Client: The target is the bacterial 16S rRNA (Guanine(966)-N(2))-methyltransferase RsmD.

Target sequence: MRVIAGTLKGRKLHPLRGLRIRPTTDYLRESIFNILAPLAEGAVVLDLFAGTGSLGIEALSRGAASTVFVDNHPQAIKILVRNISTCLLQEQGTILKRDILHGLGFLKATGRAFDLVFVDPPYDKAFVKRTLHLLDDCGCIVQGARVVIEHSLRETLPQNVARLERTNERQHGKSLVSFYEFVL

Starting minibinder: MKLKFPKIEGLDKDDEEFIKLVMEGLSELYSVEDFEEFFEEYKNKGIKSSEEFLKAFREFIKKK

Predicted structure:
Amino acid sequence: MRVIAGTLKGRKLHPLRGLRIRPTTDYLRESIFNILAPLAEGAVVLDLFAGTGSLGIEALSRGAASTVFVDNHPQAIKILVRNISTCLLQEQGTILKRDILHGLGFLKATGRAFDLVFVDPPYDKAFVKRTLHLLDDCGCIVQGARVVIEHSLRETLPQNVARLERTNERQHGKSLVSFYEFVL
Amino acid sequence: MKLKFPKIEGLDKDDEEFIKLVMEGLSELYSVEDFEEFFEEYKNKGIKSSEEFLKAFREFIKKK
């Protein structure tokens, strides 16, 4: 897997060794960022379930101001740290090892207001809808923030989750990518 | 690389685990001597969290 566009275009990312059923492909990342278009420029990004960091690193390569990467899996933290260091993103990337299911209150300490959020939880868990509710409640996302969710075809997401409104949905193989906007 | 992690007093178990994971992730990028030099330079600085540890390490690497 590699960075698709921007200042780090072509940079290879170290893969996550382990059982991730559907890693985000180069094609899927390209499709996501084509739909997001200029929103990455200057964005304050939150990458939940970051894994290798491919989504958050792509955003930084395309001109995002910062990314907070969150994952709870020890192997993900090791690979994420390595990828951020090899990409020389230590100043723009913050890594947090947290279990999101215990809430997003830890984000208040970052002092950041996020305008672009990636949500890519493990499949076969009911994490997506719960995570969207936590995002609505956390007080850390701005009016008009975009939330991008990769989920299984079997995980139907509603049109609205609290103040998050779905604006787009795309199928990529056996997965869906849903786009939400935070509407106060 | 077999890194020996000095115990940093005042860190809770979650912060110690996080620092260990970070150092294991970086072990292919920096030598054992780099880490040992860092620990000697910063061992008495009163680091209280993994965030402070990472900031100190970033500053150390910039000097090299």
């Amino acid at each position: 897997m590699r960075v698709i566009a921007g200042t780090l275009k072509g940079r290879k990312l170290h893969p996550l060794r382990g059982l991730r059923i559907r890693p985000t492909t180069d094609y899927l990342r390209e499709s996501i960022f084509n739909i997001l278009a200029p929103l990455a420029e200057g964005a304050v990004v939150l990458d939940l379930f970051a894994g290798t960091g491919s989504l958050g690193i792509e955003a930084l390569s395309r001109g995002a101001a910062s990314t907070v990467f969150v994952d709870n899996h020890p192997q993900a933290i090791k690979i994420l740290v390595r990828n951020i260091s090899t990409c020389l993103l230590q100043e723009q990337g913050t890594i947090l090892k947290r279990d999101i299911l215990h809430g997003l209150g830890f984000l208040k300490a970052t002092g950041r207001a996020f305008d672009l959020v990636f949500v890519d939880p493990p499949y076969d868990k009911a994490f997506v809808k719960r995570t969207l509710h936590l995002l609505d409640d956390c007080g850390c996302i701005v009016q008009g923030a975009r939330v991008v969710i990769e989920h299984s075809l079997r995980e139907t997401l509603p049109q609205n989750v609290a103040r998050l409104e779905r604006t787009n949905e795309r199928q990529h193989g056996k997965s869906l990518v849903s786009f939400y906007e935070f509407v106060l | 690389m077999k890194l020996k992690f000095p115990k940093i007093e005042g860190l809770d178990k979650d912060d110690e685990e996080f620092i260990k994971l970070v150092m294991e992730g970086l072990s292919e990028l920096y030598s054992v001597e780099d880490f040992e030099e860092f620990f000697e330079e910063y061992k008495n600085k009163g680091i209280k969290s993994s965030e402070e540890f990472l900031k100190a390490f970033r500053e150390f690497i910039k000097k090299k």

Consultant: All structures and outcomes here come from computing and comparing predicted interfaces, not from measurement.

Client: What does L26N+L29K+R58L do to the binder in the first trial?

Consultant: It is predicted to diminish binding sharply. Originally, binder Leu26 and Leu29 in helix 1 rest against target Val81 and Thr86, respectively, while binder Arg58 in helix 3 meets target Gln90. The variant has no reliable placement, and these mutations cannot be judged separately here.

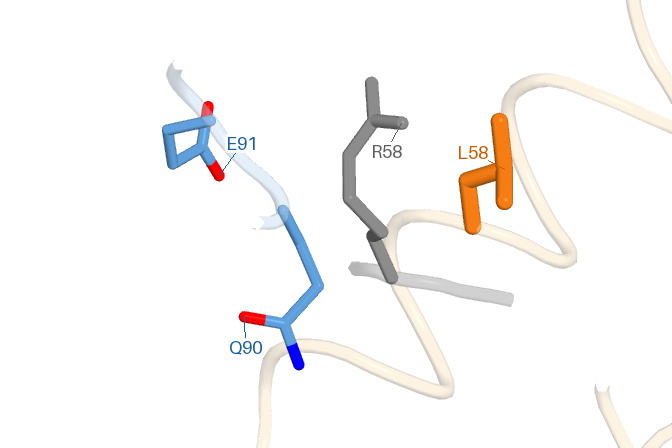
R58L is overlaid on the earlier pose near target Gln90 and Glu91, with the old side chain gray, the new one orange and target residues blue. Each close-up shows one of several predicted models, with close polar atoms joined by dashes; the text follows the consensus of the predictions, so the two can differ.

Client: What about L26S alone?

Consultant: Predicted binding is greatly diminished. Binder Leu26 lies against target Val81, and with serine no dependable pose emerges. A small polar side chain probably covers that hydrophobic spot poorly.

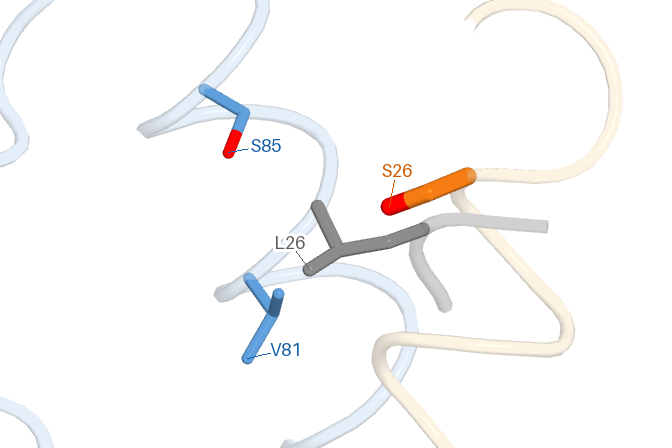
L26S is overlaid on the earlier pose beside target Val81 and Ser85.

Client: And L26Q?

Consultant: This too is predicted to diminish binding severely, leaving the pose uncertain. Glutamine is nearer leucine's size, which suggests that target Val81 needs a nonpolar partner and that length alone is insufficient.

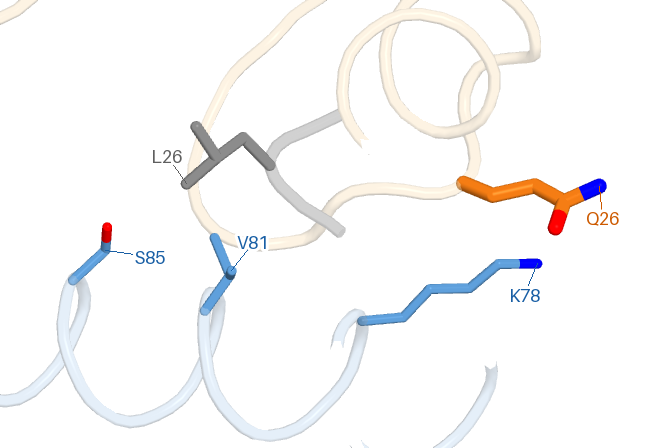
L26Q is overlaid on the earlier pose near target Lys78, Val81 and Ser85.

Client: How does L21F+E24W fare?

Consultant: The pair is predicted to diminish binding. In helix 1, binder Leu21 nestles among target Pro74, Ile77, Lys78 and Lys97, and binder Glu24 forms a salt bridge with that Lys78. The variant cannot be placed reliably. Aromatic bulk or the lost charge could be responsible.

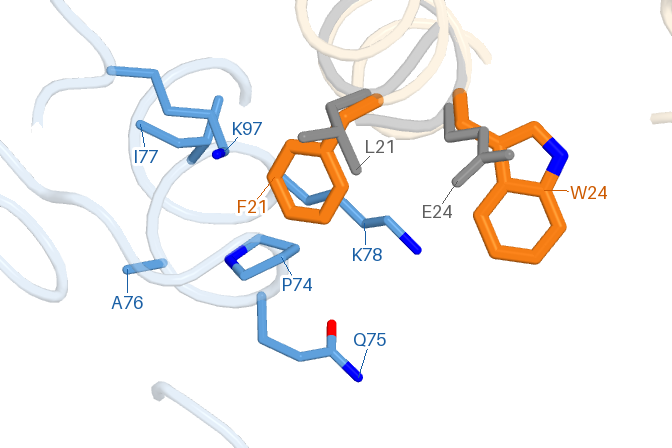
L21F+E24W is overlaid on the earlier pose near target Pro74, Ile77, Lys78 and Lys97.

Client: What happens with R58Y?

Consultant: It is predicted to boost binding, and becomes the best design so far. Binder Tyr58 keeps arginine's contact with target Gln90 and adds a hydrogen bond to target Ser85. The rigid ring plausibly holds its hydroxyl where this polar patch can use it. Binder Glu51 also gains contact with target Leu96.

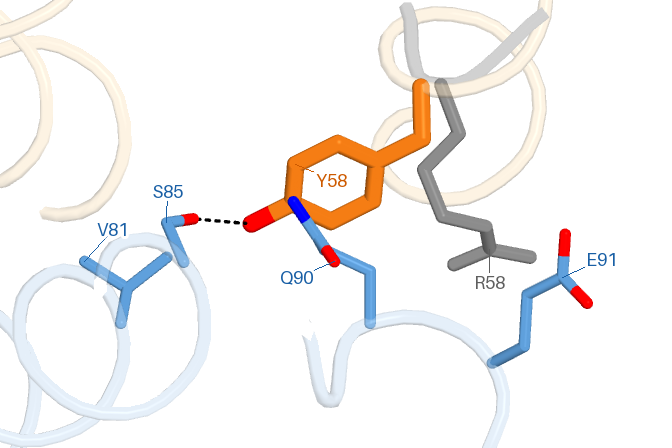
R58Y is shown with target Val81, Ser85, Gln90 and Glu91.

Client: With that carried forward, what does F18N do?

Consultant: The prediction is for greatly diminished binding. Binder Phe18, in helix 1, lies against target Ile77, Ile95 and Lys97, and the asparagine variant has no trustworthy pose. A short amide probably cannot replace a broad ring on those hydrocarbon surfaces.

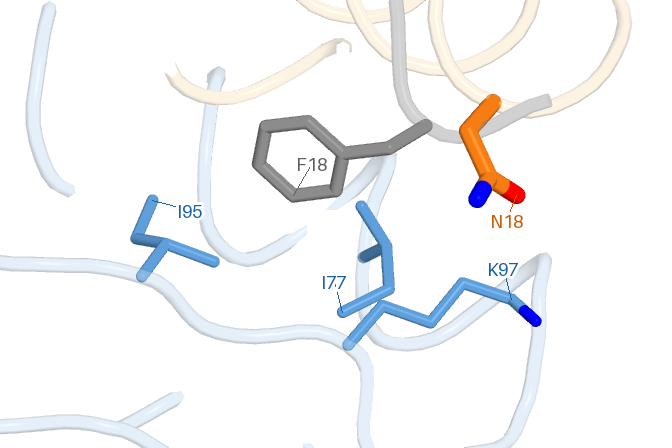
F18N appears beside target Ile77, Ile95 and Lys97.

Client: And G25W?

Consultant: It is predicted to diminish binding sharply. Binder Gly25 brings helix 1 close enough for a backbone hydrogen bond to target Arg82. With tryptophan the placement becomes uncertain, probably because the ring is too large for the gap.

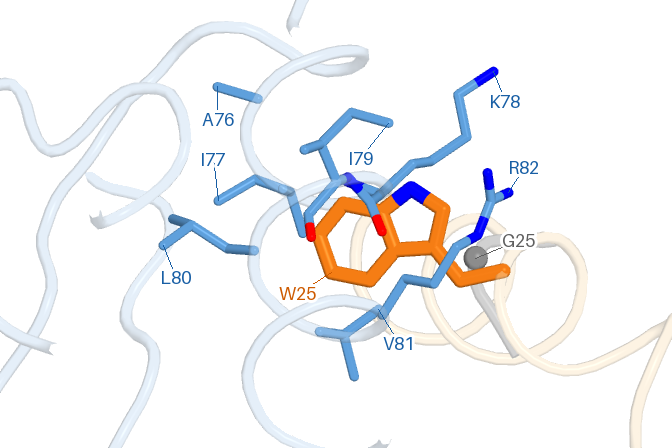
G25W is overlaid on the earlier pose near target Lys78, Val81 and Arg82.

Client: What comes of E17S+E51Y?

Consultant: Together they are predicted to diminish binding. Binder Glu17 in helix 1 grazes target Pro74 and Lys97, and binder Glu51 in helix 3 rests on target Leu96. Neither replacement keeps a stable contact. Losing negative charge near the lysine may matter, but neither mutation is isolated.

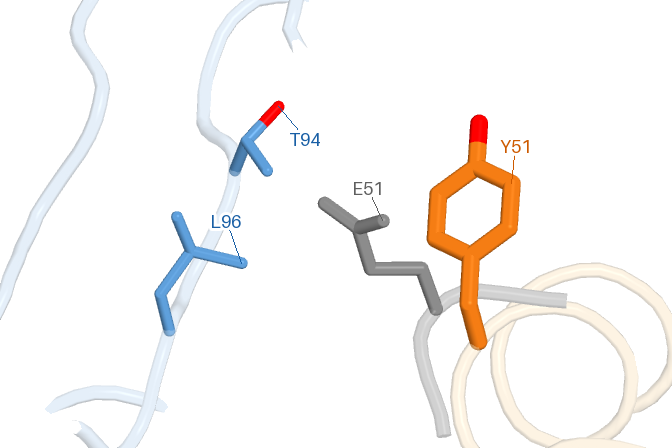
E51Y is shown with target Thr94 and Leu96.

Client: What about L21A?

Consultant: Predicted binding is essentially unchanged, and leucine stays. Binder Ala21 still touches target Pro74 and Ile77 but no longer reaches Lys78 or Lys97, and binder Glu24 loses its salt bridge to target Lys78. Those lost interactions appear dispensable in this design.

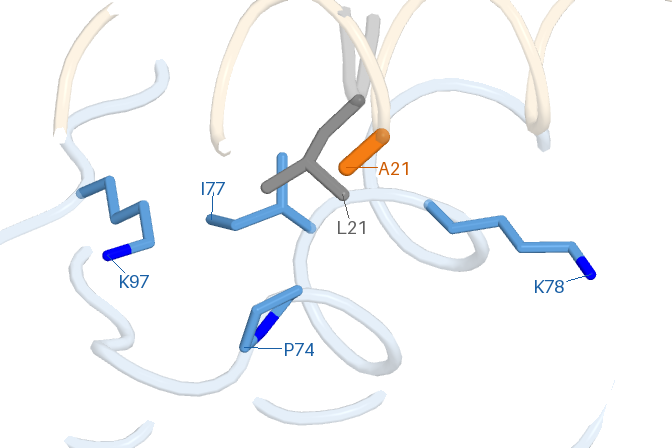
L21A appears among target Pro74, Ile77, Lys78 and Lys97.

Client: How does V22K turn out?

Consultant: Lysine there is predicted to diminish binding greatly. Binder Val22, in helix 1, sits against target Val81, whereas the variant finds no convincing pose. Burying a long, charged side chain against a hydrophobic residue is likely costly.

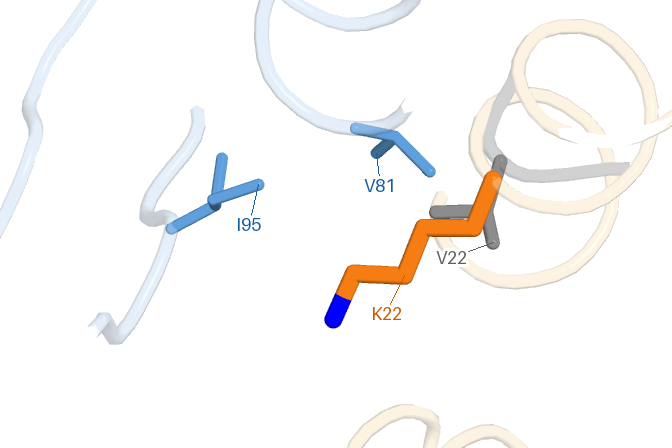
V22K is shown beside target Val81 and Ile95.

Client: And V22A+G25V?

Consultant: This pair is predicted to boost binding and is carried forward. Binder Ala22 still touches target Val81, while binder Val25 trades glycine's backbone hydrogen bond for packing against target Lys78, Val81 and Arg82. Valine may fill a gap that tryptophan overfills.

Elsewhere, binder Asp15 gains a salt bridge to target Arg98, and binder Glu17 and Phe18 settle against target Lys97 and Val81, respectively. Binder Glu24, Leu29 and Glu51 lose their packing contacts.

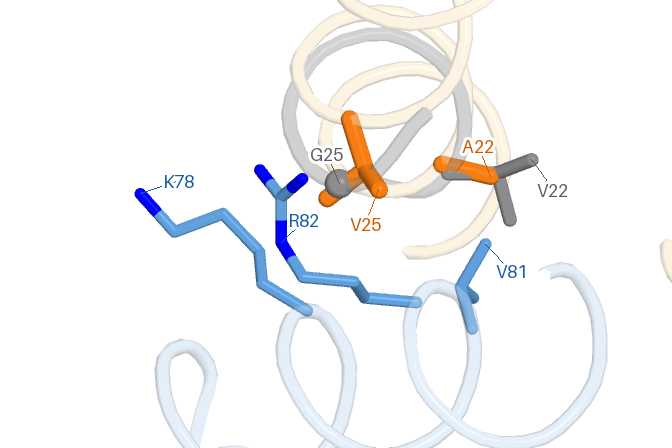
V22A+G25V appears with target Lys78, Val81 and Arg82.

Client: What does L54M do?

Consultant: It is predicted to boost binding, so it joins the best design so far. Binder Leu54 in helix 3 has no lasting target contact, and methionine only brushes target Val81. So faint a contact does not really explain the gain.

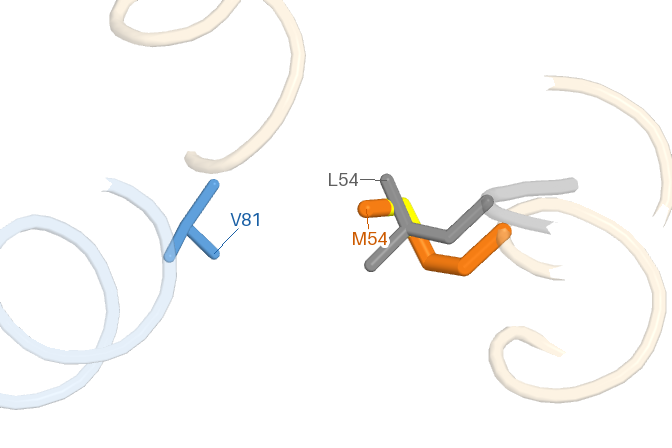
L54M is shown near target Val81.

Client: What about the reversal V25G?

Consultant: Restoring glycine is predicted to diminish binding. The backbone hydrogen bond to target Arg82 returns, as does packing by binder Glu24 and Leu29, but valine's contacts vanish. Binder Phe18 also leaves target Val81, and binder Asp12 and Asp14 lose their hold on target Arg98. This isolates a benefit of binder Val25, at least alongside Ala22, probably from filling space.

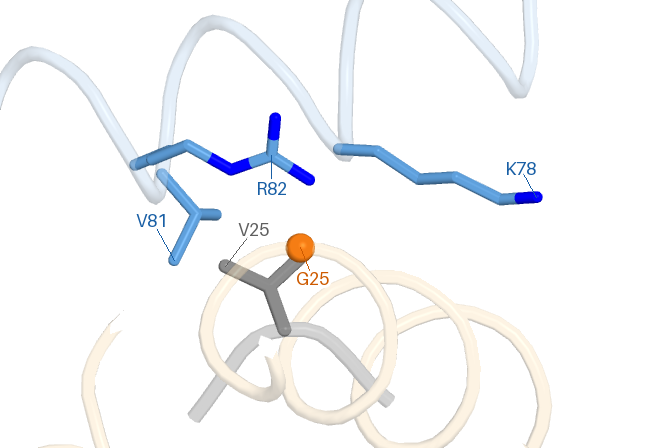
V25G appears beside target Lys78, Val81 and Arg82.

Client: How does E17Y+A22W fare?

Consultant: Binding is predicted to diminish steeply, with no reliable pose. Tyrosine removes the charge behind binder Glu17's current salt bridge to target Lys97, and tryptophan may crowd target Val81 where binder Ala22 fits. Either could account for the loss.

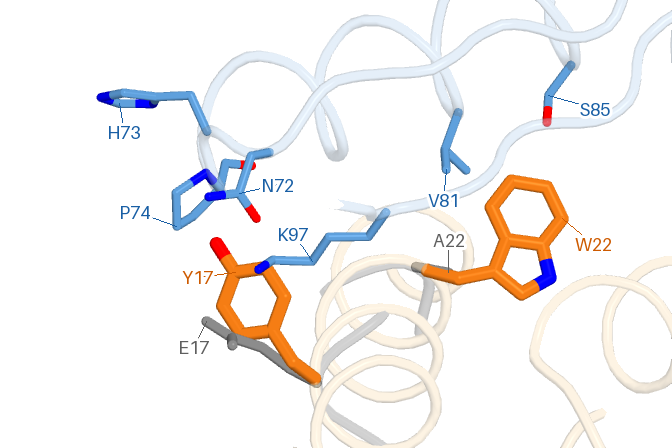
E17Y+A22W is overlaid on the earlier pose near target Pro74, Val81, Ser85 and Lys97.

Client: And F5A+Y42L+F60K?

Consultant: The combination is predicted to boost binding, and all three are kept. These binder positions lie in a loop, helix 2 and helix 3, respectively, and none steadily touches the target before or after. Binder Leu29 regains contact with target Thr86. The helices may settle differently, but the contacts leave the cause unclear.

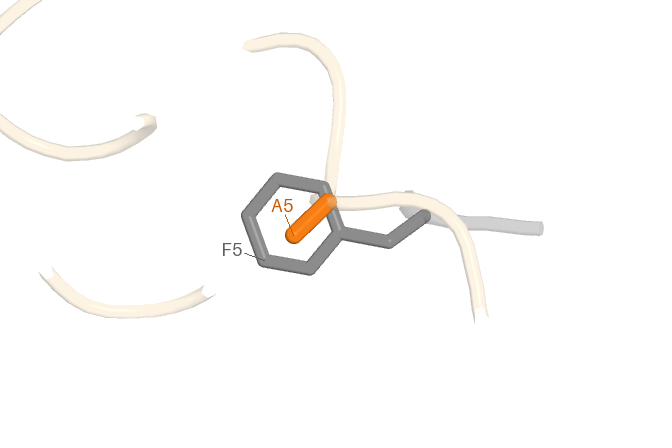
F5A is shown with no target residue close enough to draw.

Client: What happens with V25G+Y58R?

Consultant: Reverting both is predicted to diminish binding greatly. Binder Gly25 swaps valine's packing for the backbone bond to target Arg82. Binder Arg58 touches target Gln90 and Glu91 but lacks the hydrogen bond to Ser85. Binder Asp15 also loses target Arg98, and binder Phe18 loses target Lys97. The drop exceeds that for V25G alone, consistent with Tyr58 helping, though the surrounding design differs.

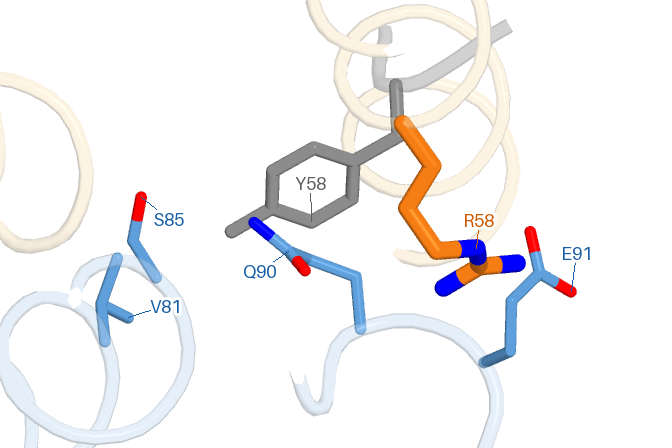
Y58R appears with target Val81, Ser85, Gln90 and Glu91.

Client: And L21D?

Consultant: Aspartate is predicted to diminish binding, so leucine remains. Binder Asp21 still meets target Pro74, Ile77 and Lys78 and forms a salt bridge with Lys97, but binder Ala22 loses target Val81. Since alanine is tolerated here, the likely cost is a charge beside nonpolar residues, more than the smaller size.

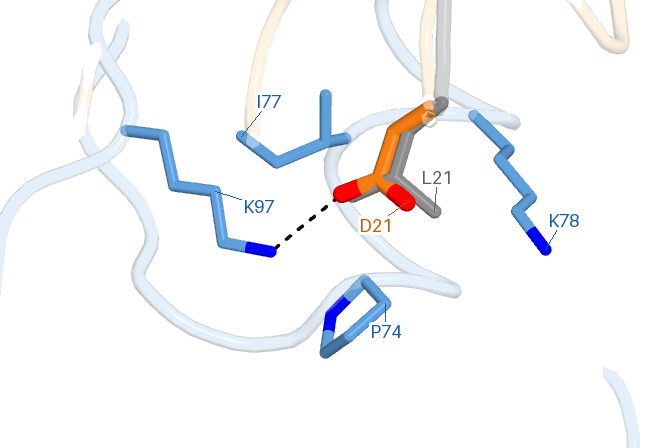
L21D is shown among target Pro74, Ile77, Lys78 and Lys97.

Client: Which design is best overall?

Consultant: The one carrying F5A+V22A+G25V+Y42L+L54M+R58Y+F60K, which together are predicted to boost binding greatly over the start.

Its sequence is: MKLKAPKIEGLDKDDEEFIKLAMEVLSELYSVEDFEEFFEELKNKGIKSSEEFMKAFYEKIKKK

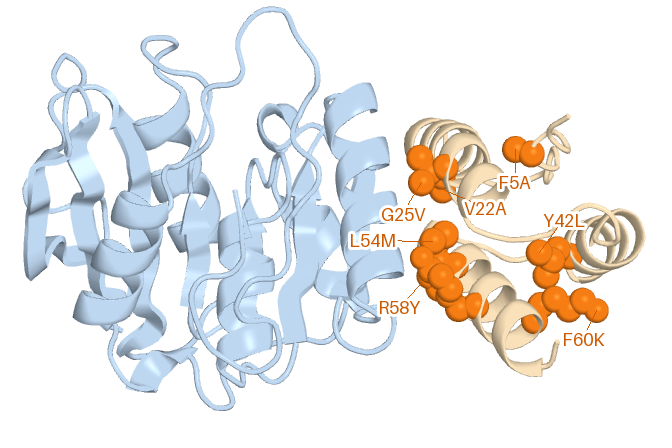
The final complex shows the target in pale blue and the binder in pale orange, with side chains that differ from the start as orange spheres.

Client: So what does this target want from a binder?

Consultant: The predictions favor a closely fitted, nonpolar face of helix 1 over target Ile77, Val81 and Ile95. On the binder, that means a broad hydrophobic residue like Phe18, a small one like Ala22, a compact one like Val25, and Leu26. Position 21 accepts leucine or alanine. From helix 3, they favor Tyr58, hydrogen bonded to target Ser85.

Around that core, the modelled interface pairs acidic binder residues with basic target ones: Asp12 and Asp15 with Arg98, Glu17 with Lys97, Glu24 with Lys78, and Glu28 with Arg82. Binder Lys62 pairs with target Glu91, though no trial shows any of these bridges to be essential. Binder Met54 and the combined mutations at 5, 42 and 60 are also favored, for unclear reasons.

The predictions argue against polar replacements at binder positions 18 and 26, aspartate at 21, lysine at 22 and tryptophan at 25. Large aromatics at 21, 22 and 24 also look risky, although they appear only in combinations.